User: A phenylalanine, with its flat, oily ring, sits on a helix at the site of interest in a DUF1292 domain-containing protein from Eubacteriales. I have a 69-residue minibinder for this target.

Target: MSYKILYEDNTEIAEYEAVNKGYRNDVIVIIDNRKYKLYITDMIRLHQDFDSEIDDYGIYQNEPNTIIVKEVSKHEIDKTINYLIKEGFFDKLGCSV

Starting binder: MVVREPGFVIRVENGILRIGPSEDVPEDEQPIRDIVMVVEEEEIDEVVRRLTEMIRDFLERYRERRRRQ

Here is the predicted structure of the unmutated complex.
């Protein structure tokens, strides 16, 4: 099994901003030939989005491929994705029709 | 006619927390519909506390809007 984690904006400035904002949506996981564009958030940002959307729309609908990490840094994102891959999390997604 | 049911399901398996719709959703769907988090043992109490606060705050605001006074 081969996989790659791509950051569309791979600069240190982009990482600094993502850590401060608590989210980024330019992380792509490639497993064999399948691509997943991830919406990465920390718990603080998720809570803010939850409250805001409830106030605005009365319901919260998460973005596709939402993954919560302790901190929106490359280190924590890589660690989380590696764990998900080792546990076969993405294997089930590859069987969709 | 489209019927939408409110609700969500919390699942935990092999250290992976999934939060998603209460209806049965095929696990092989793309994109990932659940909110997903890898939860380490030392993080459990904080994660539970944060999720509880979010849900409680929402329900209290909802109840206040519906309360007769």
């Amino acid at each position: 099994m081969s996989y790659k984690i791509l950051y569309e904006d791979n600069t240190e400035i982009a990482e600094y901003e993502a850590v401060n904002k608590g989210y980024r949506n330019d992380v792509i996981v490639i497993i064999d030939n399948r691509k997943y564009k991830l919406y990465i958030t920390d718990m603080i940002r998720l809570h803010q989005d939850f409250d805001s959307e409830i106030d605005d729309y009365g319901i919260y609908q998460n973005e596709p491929n939402t993954i919560i990490v302790k901190e929106v840094s490359k280190h924590e994102i890589d660690k989380t994705i590696n764990y998900l891959i080792k546990e076969g999390f993405f294997d089930k997604l590859g069987c969709s029709v | 006619m489209v019927v939408r049911e409110p609700g969500f399901v919390i699942r935990v398996e092999n250290g992976i927390l999934r939060i998603g719709p209460s209806e049965d959703v095929p696990e092989d769907e793309q994109p990932i519909r659940d909110i997903v988090m890898v939860v380490e043992e030392e993080e459990i109490d904080e994660v539970v506390r944060r999720l509880t606060e979010m849900i409680r705050d929402f329900l209290e605001r909802y109840r206040e809007r519906r309360r007769r006074q």

What is there to go on?

Advisor: All structures and binding effects here are inferred by computation, not observed. The site combines helices, loops and a strand, and the starting binder has no reliable placement on it.

User: What does the binder mutation P31V do?

Advisor: It gives a better predicted binder, which becomes the parent, the design that subsequent variants build on. V31, in a loop, only grazes target Y36, P64 and N65. Replacing proline frees the backbone, which may matter more than these faint contacts.

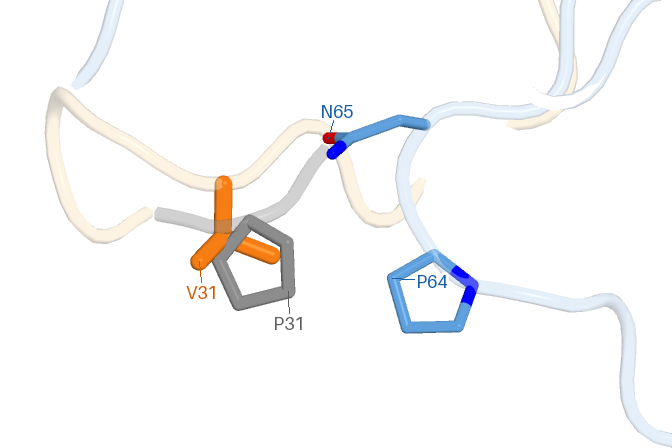
P31V near target P64 and N65, with the old side chain gray, the new one orange and target residues blue. Only one of the repeated predictions is pictured each time, with dashes for its possible hydrogen bonds; only those that persist from model to model count as bonds in the text.

User: And R18D with R50E?

Advisor: This variant is a poorer predicted binder and cannot be placed with confidence. In the parent, R18 on a strand rests against target F89, and R50 on the helix against target M43. Both mutations reverse a charge and shorten a side chain, so either could be responsible.

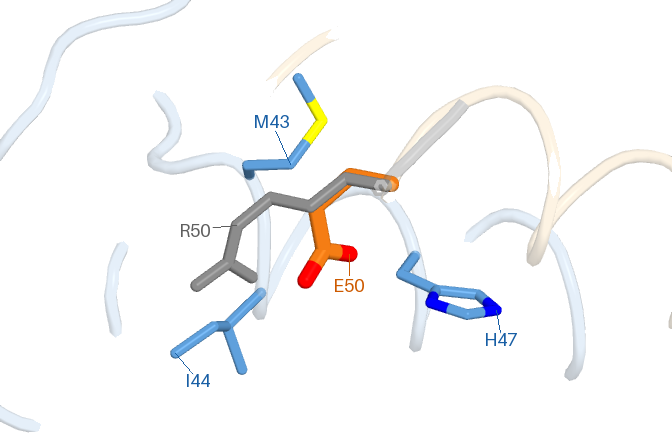
R50E with target M43, I44 and H47.

User: What about L51G?

Advisor: It is a poorer predicted binder. The binder's helical L51 lies against target M43, whereas the glycine variant has no dependable pose. Glycine removes that nonpolar contact and may also loosen the helix.

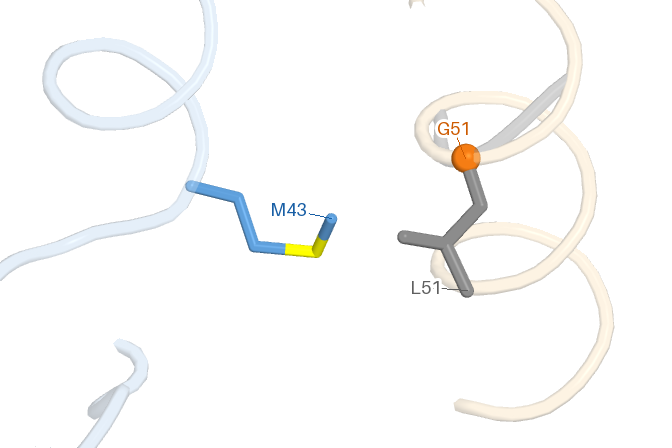
L51G beside target M43.

User: How do E13Q and V38F fare together?

Advisor: They make a much poorer predicted binder, with its placement uncertain. Binder E13 only brushes target K92, while V38, on a strand, nestles against target T80, Y83 and L84. A phenyl ring could crowd that spot, though the lost charge at 13 may contribute.

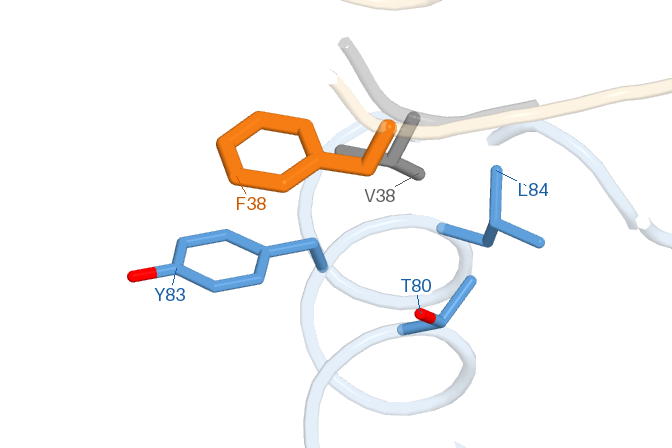
V38F among target T80, Y83 and L84.

User: What happens with N14F?

Advisor: The result is a much poorer predicted binder. The parent's loop residue N14 has a hydrogen bond to target Y83 involving the backbone, and the variant has no clear pose. Asparagine tolerates turn shapes that most residues resist, so phenylalanine may distort the loop.

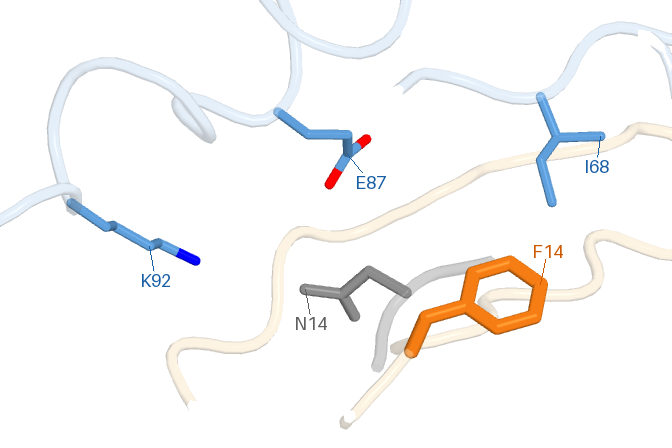
N14F, overlaid on the parent's pose, with target I68, E87 and K92.

User: And N14M?

Advisor: It too is a much poorer predicted binder, with no pose to support the bond to target Y83. Methionine is flexible and has no ring, which suggests that this loop needs something small or polar, or asparagine itself.

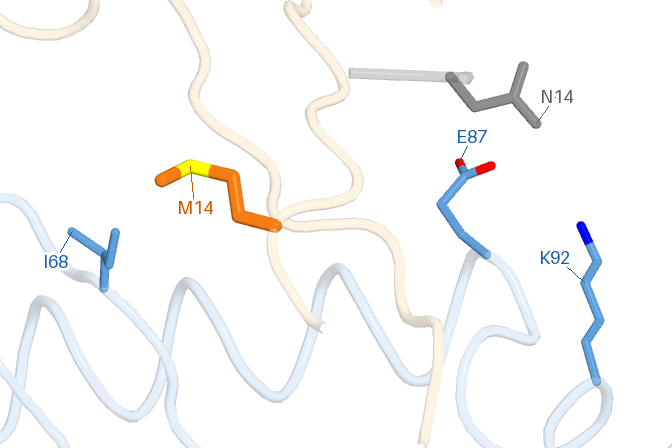
N14M, superimposed on the parent's pose, with target I68, E87 and K92.

User: What does M37V do?

Advisor: That variant is a much poorer predicted binder. From the binder's strand, M37 reaches target M43 and I68, but with valine the docking becomes uncertain. Valine is nonpolar too, yet perhaps too short to span the gap.

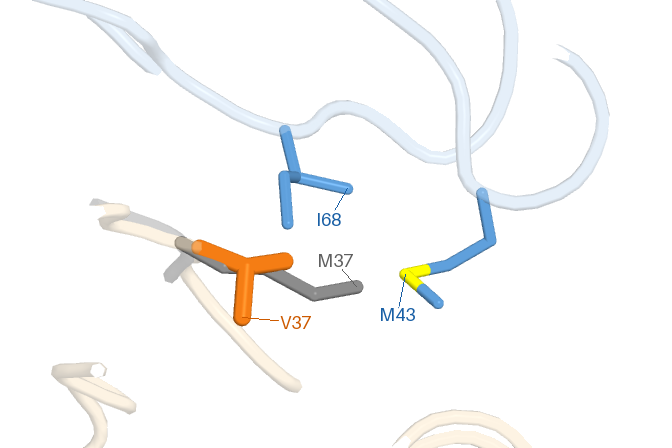
M37V with target M43 and I68.

User: How about M37Q?

Advisor: It is a poorer predicted binder, again lacking a trustworthy pose. Glutamine roughly keeps methionine's length and flexibility, which may explain the smaller setback, but its polar amide seems ill suited to target M43 and I68.

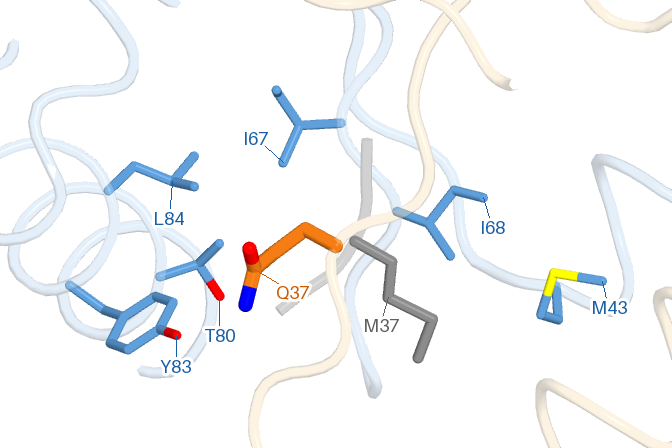
M37Q with target residues including M43, I67 and I68.

User: And M37I?

Advisor: Isoleucine makes a much poorer predicted binder, with no settled position against target M43 and I68. Like valine, it branches next to the backbone, so shape appears to matter as well as oiliness.

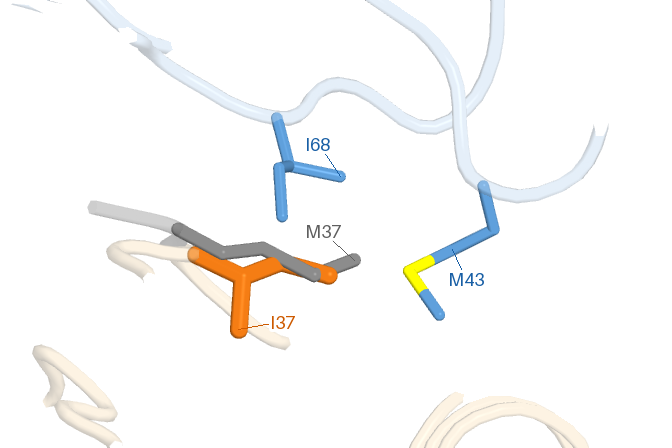
M37I near target M43 and I68.

User: What comes of V38I with E53R?

Advisor: A much poorer predicted binder, with no convincing pose. Isoleucine adds a carbon where binder V38 meets target T80, Y83 and L84, and arginine reverses the charge of helical E53, which skims target H47. A tight fit at 38 is plausible, but neither mutation is isolated.

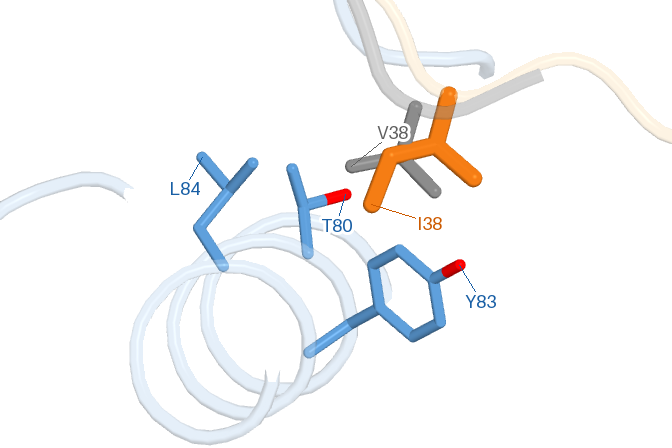
V38I against target T80, Y83 and L84.

User: What about M37F?

Advisor: This is a much poorer predicted binder, and its placement is unresolved. A rigid ring probably cannot follow methionine's path to target M43 and I68. Taken together, the substitutions suggest a need for a slender, flexible, nonpolar chain.

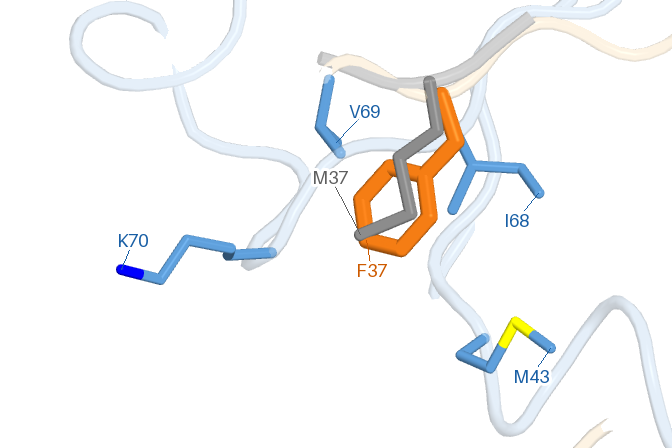
M37F with target M43, I68, V69 and K70.

User: How does Q30R with I35L turn out?

Advisor: The pair yields a better predicted binder and becomes the parent. Binder loop position 30 stays peripheral, grazing target R34, Y36 and N65 but no longer K35. On the strand, L35 keeps isoleucine's contacts with target N62 and T66 and trades I68 for L46, while binder V36 gains contact with target I67. Leucine's different branching may seat the strand better, although the credit cannot be divided between the mutations.

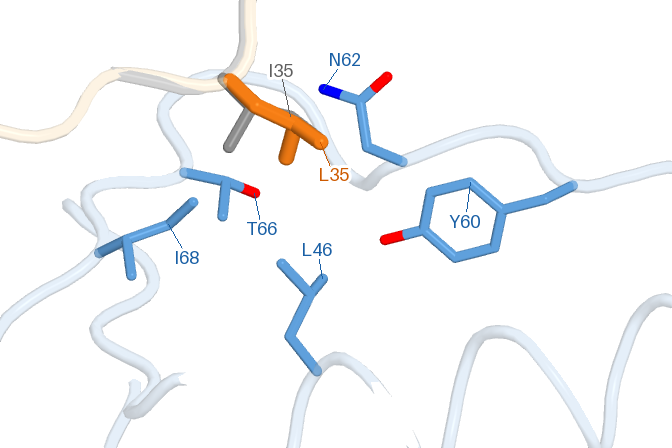
I35L among target L46, Y60, N62, T66 and I68.

User: What does E43S do?

Advisor: It is a poorer predicted binder than the new parent. The binder's helical E43 lies against target K70 and forms a salt bridge with it. Serine, short and uncharged, makes no lasting contact, so the lost charge pair is the likely cause.

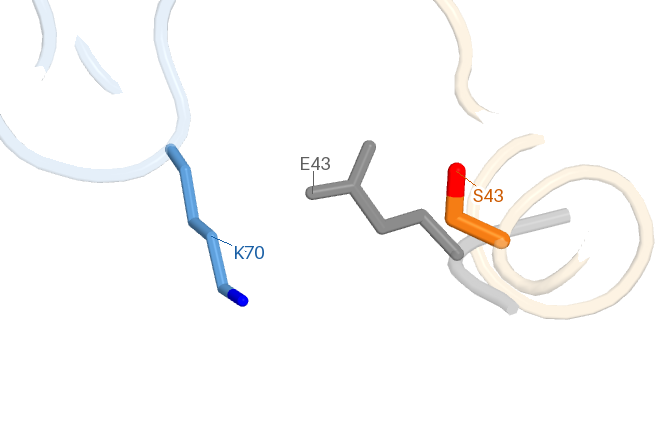
E43S opposite target K70.

User: And I32A?

Advisor: Alanine there gives a poorer predicted binder. The loop keeps its backbone hydrogen bonds with target N65, but exchanges packing against target Y36, N65 and F89 for L93. Binder V31 gains target P64; however, I16 loses target F89, V36 loses target L84, and E29 loses its hydrogen bond to target Y36. Isoleucine's bulk seems to steady the surrounding interface.

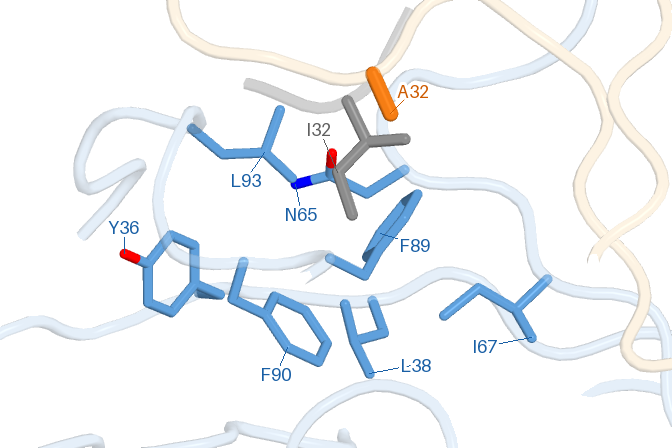
I32A with target residues including Y36, N65, F89 and L93.

User: What about M54V?

Advisor: It is about as good a predicted binder as the parent, which stays in place. On the binder's helix, M54 touches target L46, H47 and F50, while valine reaches only H47. Binder R50 also loses its packing and hydrogen bond with H47. The contacts do not explain why this costs so little.

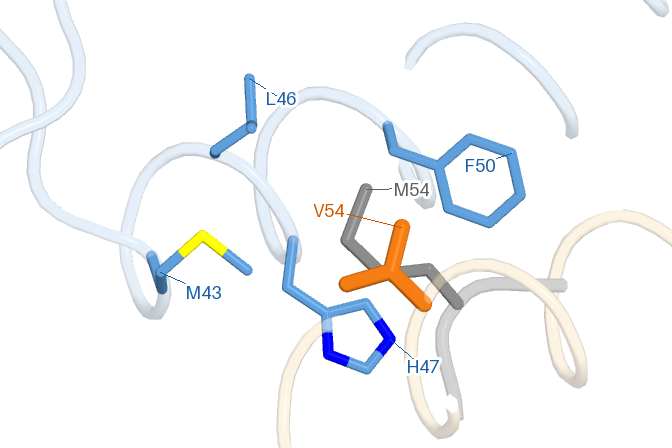
M54V with target M43, L46, H47 and F50.

User: How does D34N fare?

Advisor: It is a much better predicted binder and takes over as parent. Binder D34, in a loop, only skirts target N62 and T66, whereas N34 rests on target P64, and the pose shifts. Binder I32 and I55 now meet target F50, the helix phenylalanine, and R65 meets target I54. In exchange, binder I16 leaves target F89, E29 loses its hydrogen bond to target Y36, and I32 loses its backbone pairing with target N65. A neutral amide is easier to bury than a carboxylate, which may permit the new arrangement.

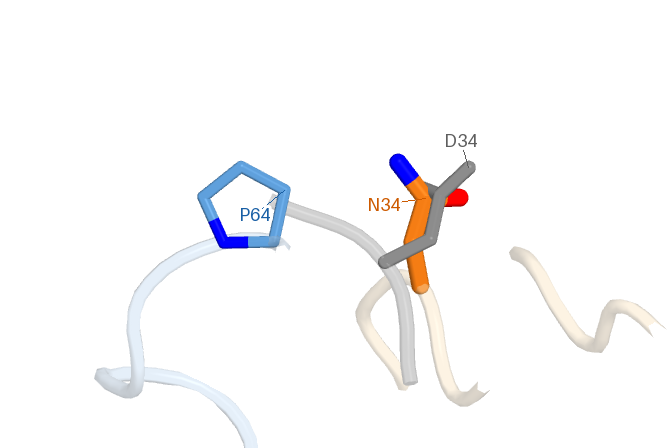
D34N beside target P64.

User: And R33V with V36L?

Advisor: Together they make a much poorer predicted binder with no reliable pose. The parent's loop residue R33 just brushes target I59 and N62. Its V36 pairs backbone to backbone with target T66 and I68, and contacts I67 and F89. Leucine is larger and less inclined to form strands, so it may upset this pairing, but R33V could also be responsible.

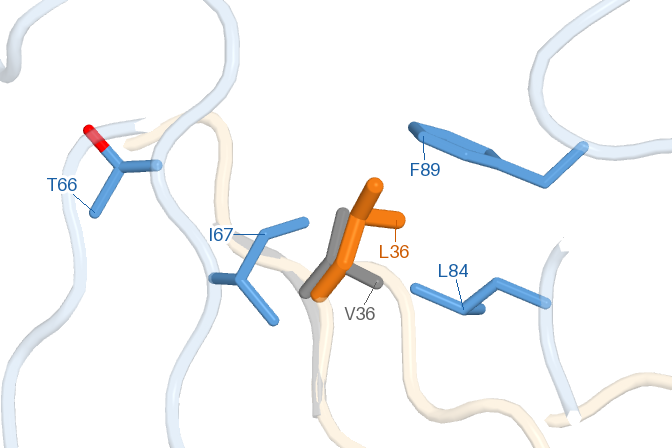
V36L with target T66, I67, L84 and F89.

User: Which design is best overall?

Advisor: The one carrying Q30R, P31V, D34N and I35L. It is a much better predicted binder than the start, and its interface is modelled with confidence.

Final binder: MVVREPGFVIRVENGILRIGPSEDVPEDERVIRNLVMVVEEEEIDEVVRRLTEMIRDFLERYRERRRRQ

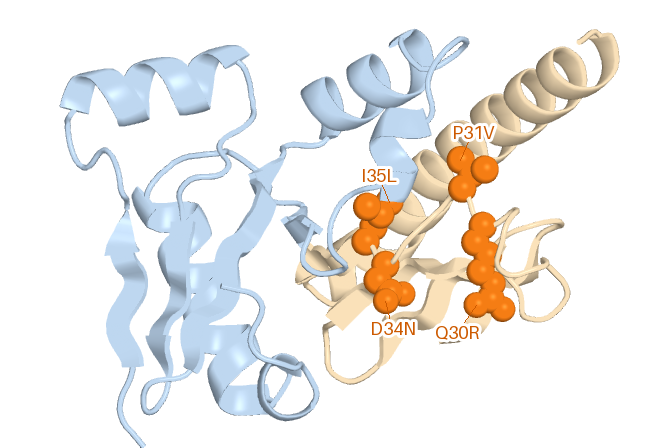
The final complex, with the target pale blue, the binder pale orange and side chains that differ from the start as orange spheres.

User: So what does this target want from a binder?

Advisor: The predictions favor a binder strand paired with the target's T66 to I68 strand. It carries leucine at 35 against target T66, valine at 36, flexible methionine at 37 against target I68, and compact valine at 38 against target T80, Y83 and L84. Binder I16 shares that last patch, and R18 covers target F89. The loops do best with asparagine at 14 and 34, valine in place of proline at 31, and a sizeable nonpolar residue at 32.

Target F50 gathers the binder's nonpolar I32, M54, I55 and F58, although 54 tolerates valine in the earlier pose. Binder R50 and L51 cover target M43. Salt bridges join binder E43 to target K70 and binder R61 to target D51, while binder D57 sits near that same aspartate, a possible repulsion left untested.

The predictions disfavor large nonpolar residues at binder position 14, branched, aromatic or polar ones at 37, a negative charge at 34, and trimming 32, 43 or 51. Enlarging 36 or 38 and reversing the charge at 18 or 50 also look risky, though that evidence comes only from paired mutations.